# A nanobody against ribosomal-protein-alanine N-acetyltransferase

The target is a bacterial ribosomal-protein-alanine N-acetyltransferase, possibly just one domain of it. The binding site spans helices, β-strands and nearby loops. All structures and binding effects described here come from computation, with nothing measured at the bench.

Target sequence: MGYKLDKDEIKNGYTTEAVKRGIDIIFNDFKLHRIEANIMPKNKPSLKVVEKLGFYNEGIAYKYLKINGKWEDHIHMVLLNDKV

Starting nanobody: QVQLVESGGGLVQPGGSLRLSCAASGSTFDNTLMGWYRQAPGKQRELVAHILPLGVTAYADSVKGRFTISRDNAKNTVYLQMNSLKPEDTAVYYCNEQRLLTAALLRRGEEPYDSWGQGTQVTVSS

In silico complex, binder last:
Amino acid sequence: MGYKLDKDEIKNGYTTEAVKRGIDIIFNDFKLHRIEANIMPKNKPSLKVVEKLGFYNEGIAYKYLKINGKWEDHIHMVLLNDKV
Amino acid sequence: QVQLVESGGGLVQPGGSLRLSCAASGSTFDNTLMGWYRQAPGKQRELVAHILPLGVTAYADSVKGRFTISRDNAKNTVYLQMNSLKPEDTAVYYCNEQRLLTAALLRRGEEPYDSWGQGTQVTVSS
């Protein structure tokens, strides 16, 4: 029973560390060249996390996903794997 | 105990669309690398797509531009929207969950795990 996380750990940027570990798996284990994050413009916290991780803005993905019955624009953020 | 249940497979004509779902239970879901894999008869299982927290995604070249992976953390569910389906997309599609071991999780004594669903069949045929 170790699956419930402390709320303070979530608030202290633990999401950034989790995403970074996942990127390492994707780049190192699966040798993929390109990772994307499509983030709604209003989601400033998520944009800040991926910017810290080195993602750059490639443009707007208009009406990218249907969320709560509405097609929402997303900012298309990209990180490239220099080692492949 | 993490359990993954896939649904949404079926028979579809070339050019058609399907949406797969993977419902996770027994998982916090927030700290996982989720993925879709597929295995055609007589072939090795291959990666289709990965998704991380915050909607960070990666795709195999064979599906890029046609498939979209997404996640709904409130519902503990991962989706795969498959458009412009081709006969070569015919396979059993499996959902996978890997625990992302952060320092916080290690302090709590969490251990790695890798969980698979039972699979859902997708058949693309005339």

Numbering is sequential along each chain, not by an antibody scheme. Every change is in the binder, and each candidate is built on the best design so far.

## CDR2 and the flanking loops

The first candidate is Thr28→Ile/Pro53→Ile. Thr28 has no steady contact, while Pro53 rests on target Val19. Compared with the start, the pair produces tighter predicted binding and is kept. Ile53 reaches target Thr15 as well as Val19, though Leu52 and Val56 lose some packing. Ile28 stays clear of the target, so the added nonpolar reach at 53 is the likelier cause.

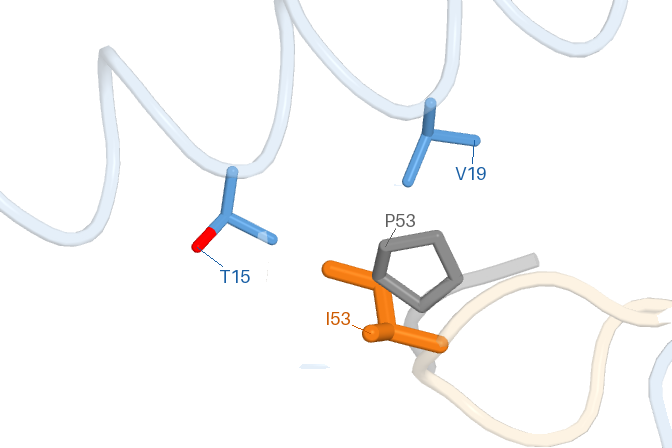
Pro53→Ile beside target Thr15 and Val19, with the old side chain gray, the new one orange and target residues blue. These views use one predicted model apiece and draw its polar contacts as dashes; a bond that most other predictions lack is treated as absent in the text.

Leu52→Val/Leu54→Lys replaces one leucine lying against target Gly22 and another against target Thr15, Ser46 and Val49. Predicted affinity falls sharply. The pose shifts, Val52 moves to target Val19, and Lys54 finds no steady partner. A charge probably suits this largely nonpolar patch poorly.

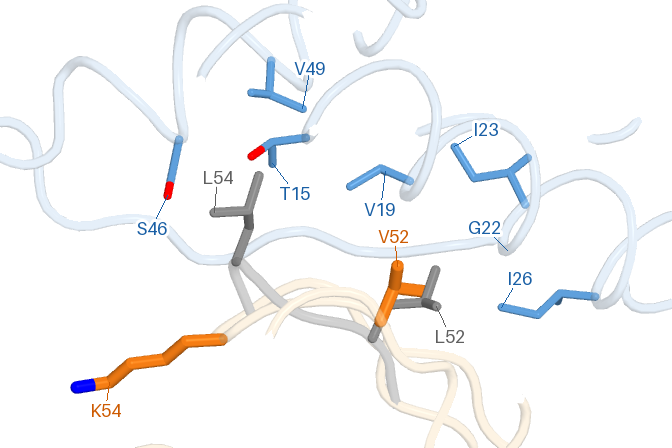
Leu52→Val/Leu54→Lys among target Thr15, Val19, Gly22, Ser46 and Val49.

In Asp30→Ala/Val56→Pro, the old aspartate grazes target Ala18, and the valine brushes target Ile35, Glu36, Ala37, Val50 and Phe55. The candidate is predicted to underperform the best design so far by a wide margin, and no reliable pose emerges. Proline may distort the backbone beside Thr57, which hydrogen-bonds to target Glu36.

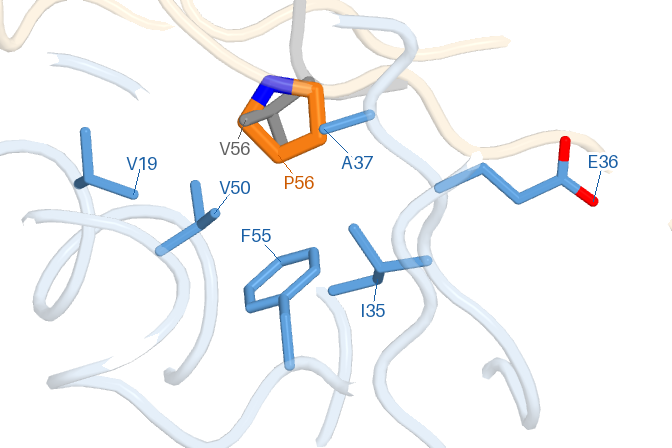
Val56→Pro laid onto the earlier pose, near target Ile35, Glu36, Ala37, Val50 and Phe55.

Thr102→Ile/Arg108→Ile alters CDR3, where Thr102 sits against target Glu17 and Ala18 and Arg108 has no lasting contact. Modelled binding is much looser. The binder cannot be placed with confidence, leaving no contacts to explain why.

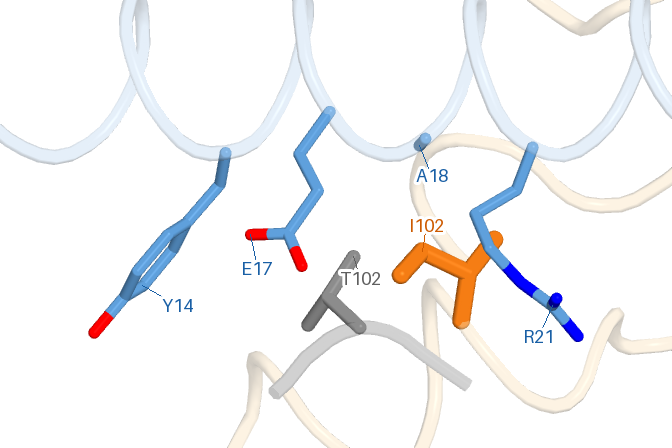
Thr102→Ile laid onto the earlier pose, near target Tyr14, Glu17, Ala18 and Arg21.

## Helix face, strand edge and CDR3

Leu33→Ala/Leu52→Phe/Gly55→Phe comes next. Leu33 covers target Ile25 and Ile26, Leu52 meets target Gly22, and Gly55 skims target Glu36 to Asn38. Expected affinity drops steeply. Phe52 touches target Gly22 and Ile26, and the new Phe55 finds target Tyr3, but Ala33 loses hold. Uncovering the two isoleucines is a plausible cost, though the changes cannot be separated.

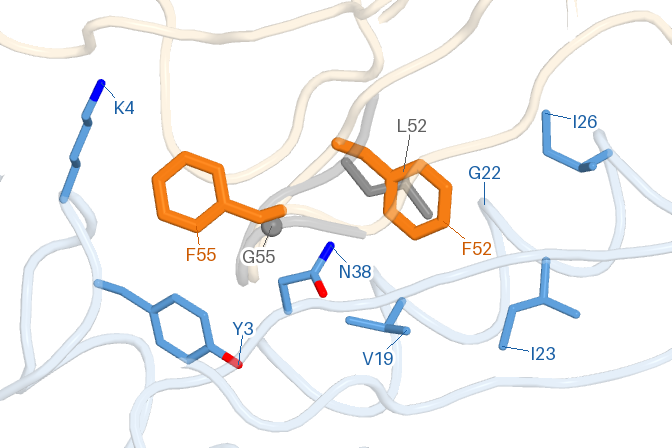
Leu52→Phe/Gly55→Phe with target Tyr3, Gly22, Ile26 and Asn38.

Leu54→Ala/Tyr59→Phe shortens the leucine touching target Thr15, Ser46 and Val49, and removes a hydroxyl from a tyrosine that grazes target Leu32. In the prediction, it trails the best design so far badly. Phe59 behaves like the tyrosine, whereas Ala54 retains only target Ser46, which suggests alanine is too small to fill the pocket.

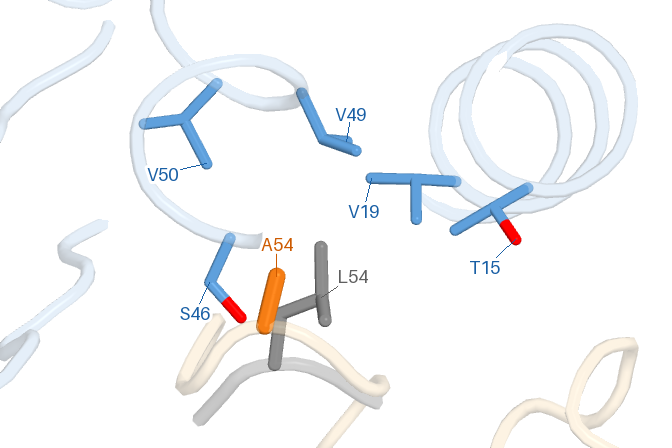
Leu54→Ala facing target Thr15, Val19, Ser46, Val49 and Val50.

Val56→Ile adds a carbon to the valine brushing target Ile35 to Ala37, Val50 and Phe55. It produces tighter predicted binding and is carried forward. Ile56 settles against target Val50 and Phe55, although Leu54 slips off target Thr15. The longer side chain apparently fills nonpolar space that valine only borders.

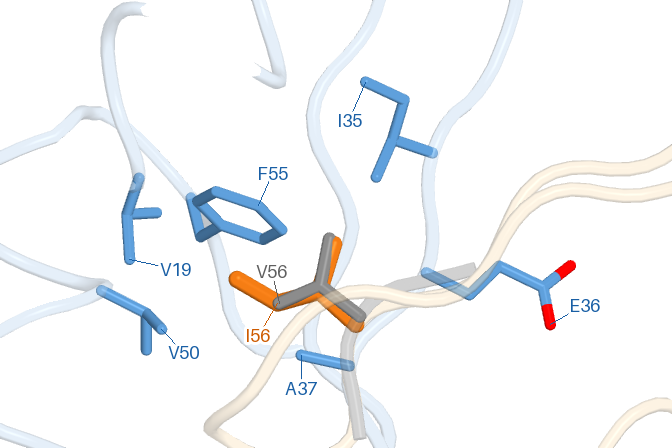
Val56→Ile between target Ile35, Ala37, Val50 and Phe55.

With Gly109→Arg, at a CDR3 position lacking steady contact, computed affinity holds about level, and the change is not kept. Ile56 picks up target Val19, but Arg109 engages nothing, presumably because it lies outside the interface.

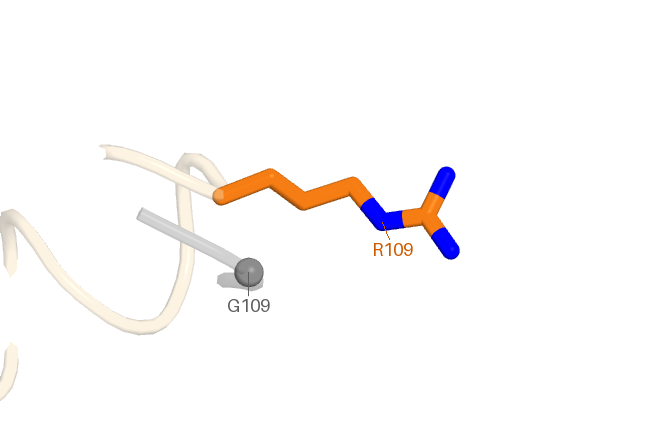
Gly109→Arg, with no target residue near enough to draw.

Leu52→Ile/Ile53→Phe/Leu100→Gln changes residues that all lie on one target helix: Leu52 on Gly22, Ile53 on Thr15 and Val19, and Leu100 on Ala18, Arg21 and Gly22. It is predicted to fall far short of the best design so far. No trustworthy pose is found, so the contacts cannot say which change is responsible.

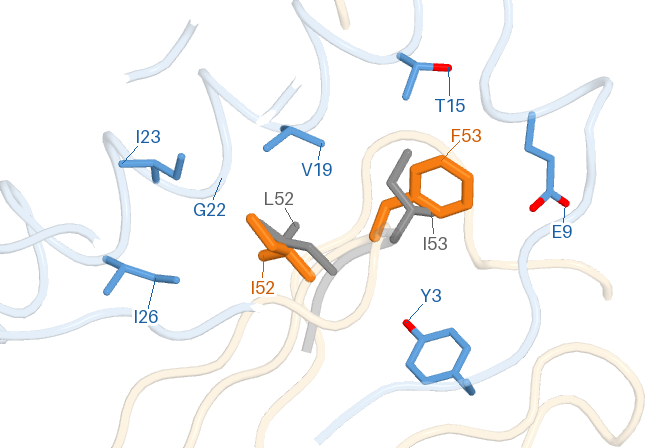
Leu52→Ile/Ile53→Phe near target Thr15, Val19, Gly22 and Ile26.

## CDR1 and the CDR2 turn

In Asp30→Ile/Asn31→Asp/Gly55→Phe, the old CDR1 residues both graze target Ala18, and Gly55 shares a backbone hydrogen bond with target Asn38. Modelled binding tightens, and this becomes the best design so far. Ile30 and Asp31 remain peripheral. The binder's Phe55 trades the hydrogen bond for contact with target Ile39, while Leu54 gains target Thr15 and Val50, Ile56 gains target Val19, and Leu100 loses some packing.

Fuller nonpolar burial around CDR2 may explain the gain. Gly55→Phe also appeared in a much weaker candidate, however, and no single change can take the credit.

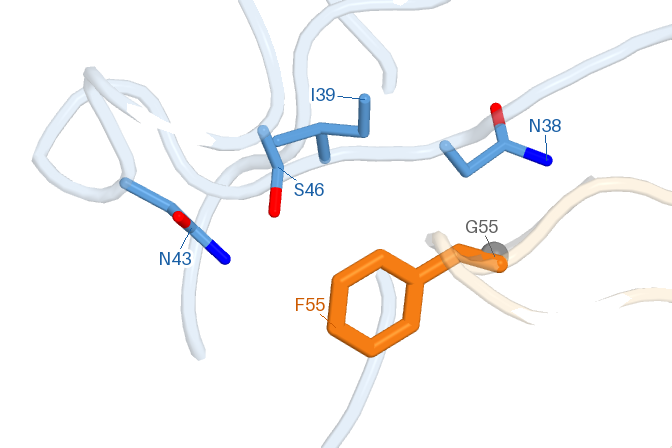
Gly55→Phe near target Asn38, Ile39, Asn43 and Ser46.

Leu33→Phe enlarges the residue covering target Ile25 and Ile26. Predicted affinity falls a long way. Phe33 meets target Gly22 instead, and although CDR3 gains contacts, Leu54 loses target Thr15 and Val50. The ring seems unable to sit where leucine does, disturbing the fit elsewhere.

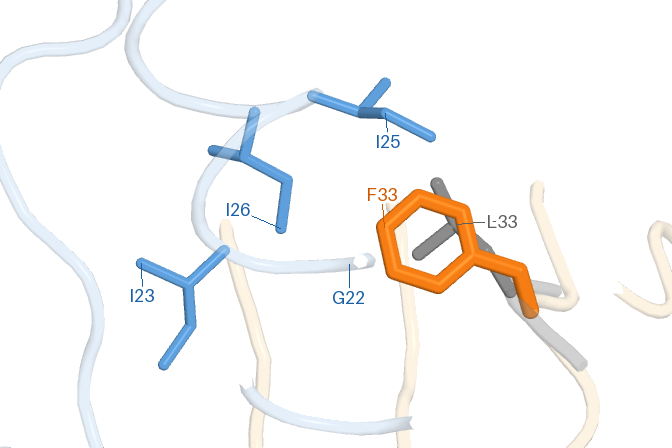
Leu33→Phe beside target Gly22, Ile23, Ile25 and Ile26.

## The helical pocket and its neighbours

Leu54→Arg/Leu100→Val starts from Leu54 nestled among target Thr15, Val19, Ser46, Val49 and Val50, and Leu100 against target Arg21. It is expected to underperform the best design so far heavily. Val100 adds target Ala18 and Gly22, but Arg54 has no steady contact and Ile56 leaves target Phe55. As with lysine, burying a charge here is probably unfavorable.

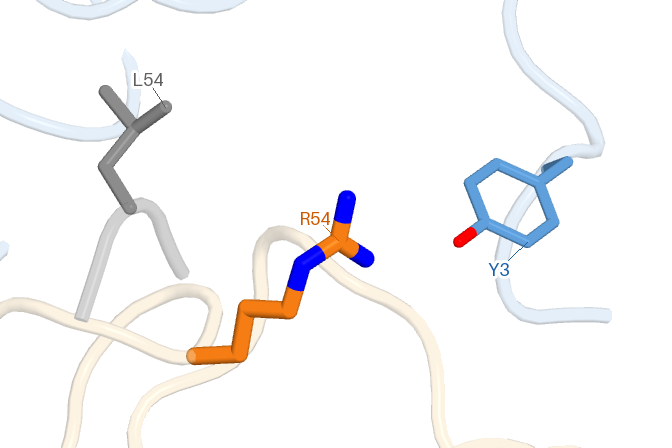
Leu54→Arg near target Tyr3, with the old binder laid onto the new pose.

Leu54→Met/Thr57→Asn changes the same pocket leucine and the threonine whose backbone pairs with target Glu36. The result is looser predicted binding. Asn57 keeps the pairing, but Met54 makes no lasting contact. Being nonpolar is apparently not enough at 54, where leucine's branched shape may matter too.

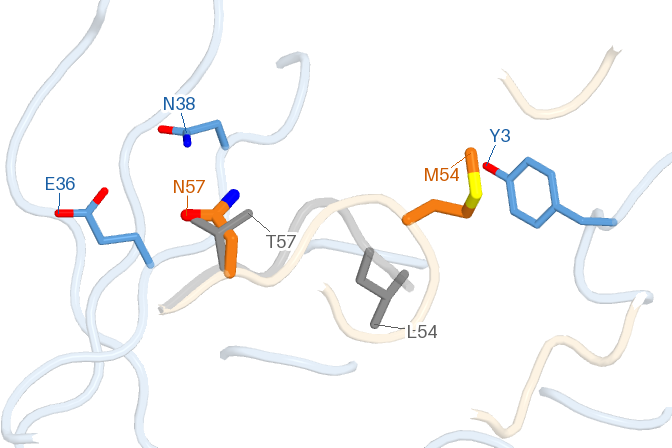
Leu54→Met/Thr57→Asn with target Tyr3, Glu36 and Asn38, the old binder laid onto the new pose.

Ile30→Leu/Leu33→Ser/Leu54→Thr replaces a light touch on target Tyr14 and Ala18, the cover over target Ile25 and Ile26, and the pocket leucine. Computed affinity declines sharply. Leu30 and Ser33 hold nothing, and Thr54 only grazes target Tyr3. The small polar side chains likely leave both nonpolar patches unfilled.

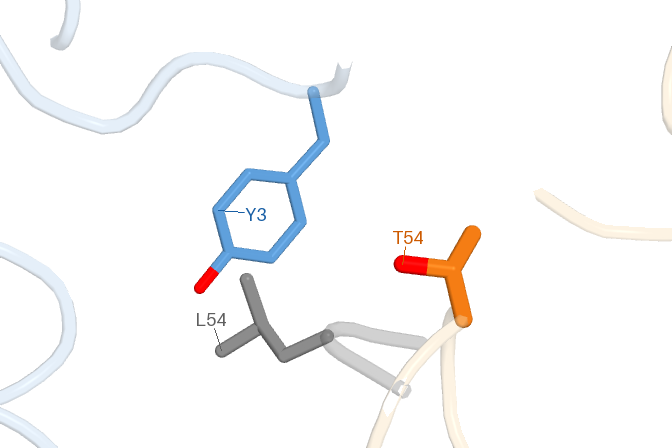
Leu54→Thr near target Tyr3, with the old binder laid onto the new pose.

Ala58→Ser/Leu100→Gln adds polarity to residues resting on target Ile26 and Arg21, respectively. Its predicted standing is far below the best design so far. Ser58 shifts to target Ile35, Gln100 only skims Arg21, and the binder's Phe55 loses target Ile39. Either position may need a nonpolar side chain.

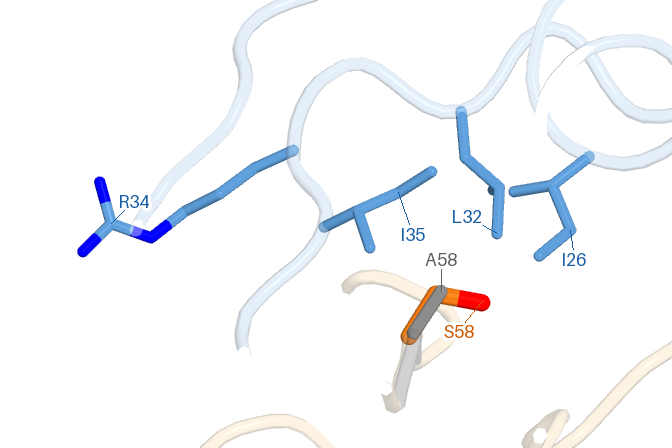
Ala58→Ser among target Ile26, Leu32, Arg34 and Ile35.

Ile30→Phe/Leu54→Phe/Thr57→Glu revisits the residue skimming target Tyr14 and Ala18, the pocket leucine and the backbone partner of target Glu36. Modelled binding is looser. The binder's Phe30 reaches target Ile10, but Phe54 merely brushes target Ser46. Glu57 keeps the pairing and hydrogen-bonds to target Tyr64, yet brings its negative charge close to Glu36. Lost pocket packing and repulsion could both contribute.

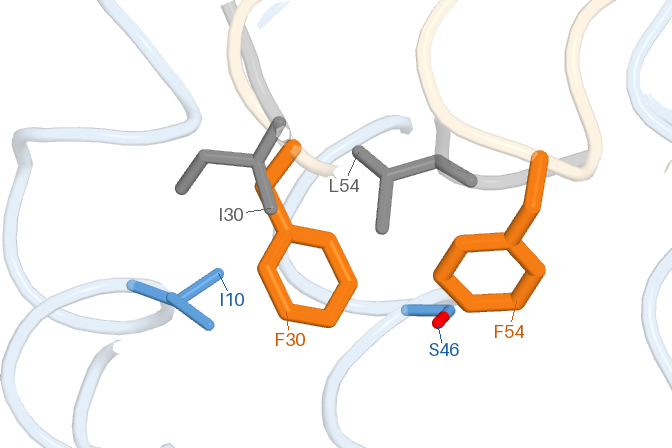
Ile30→Phe/Leu54→Phe with target Ile10 and Ser46, the old binder laid onto the new pose.

In Ile30→Val/Ile56→Leu, Ile30 again starts lightly against target Tyr14 and Ala18, and Ile56 against target Val19, Val50 and Phe55. Predicted affinity falls. Val30 gains target Leu5 and Tyr14. Leu56 keeps target Phe55 but swaps the valines for Ile35 and Ala37, and Leu54 also loses Val50. Isoleucine's branching may direct its bulk better toward the helices.

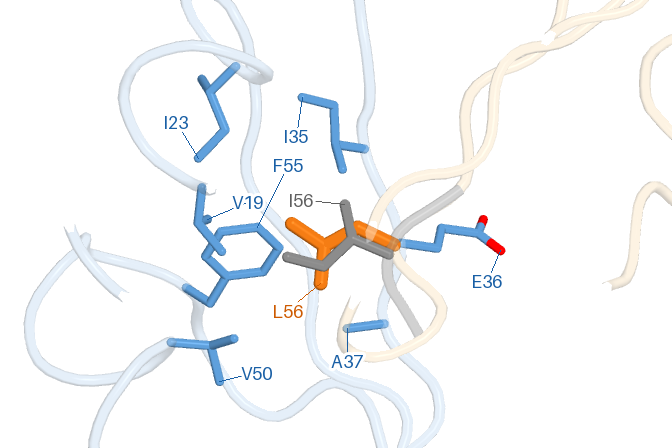
Ile56→Leu among target Val19, Ile35, Ala37, Val50 and Phe55.

## The whole interface

The best design overall carries Thr28→Ile/Asp30→Ile/Asn31→Asp/Pro53→Ile/Gly55→Phe/Val56→Ile. It is predicted to bind far better than the start, with a confidently modelled interface.

Final sequence: QVQLVESGGGLVQPGGSLRLSCAASGSIFIDTLMGWYRQAPGKQRELVAHILILFITAYADSVKGRFTISRDNAKNTVYLQMNSLKPEDTAVYYCNEQRLLTAALLRRGEEPYDSWGQGTQVTVSS

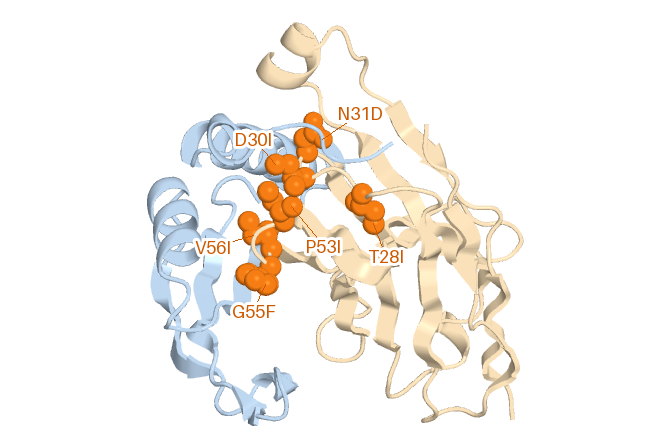
The final complex, with the target pale blue, the binder pale orange and side chains that differ from the start as orange spheres.

The predictions favor a closely fitted nonpolar CDR2. Ile53 lies on target Thr15 and Val19, Leu54 fills the pocket extending to target Val49 and Val50, and Ile56 spans target Val19, Val50 and Phe55. At the rim, the binder's Phe55 meets target Ile39. Leu33 covers target Ile25 and Ile26, supported by Leu52 on target Gly22 and Ala58 on Ile26. Tyr37, Leu47 and His50, which are never varied, surround target Phe30.

The modelled hydrogen bonds use the binder's backbone: Thr57 to target Glu36, Leu101 to target Arg21, and Ala103 to target Glu17.

The predictions argue against a ring at 33 and, more tentatively because other changes came along, against small residues at 33, charged, smaller or differently shaped residues at 54, proline or leucine at 56, an acid at 57 and glutamine at 100. Above all, they favor branched aliphatic side chains of the right size and shape at 33, 54 and 56.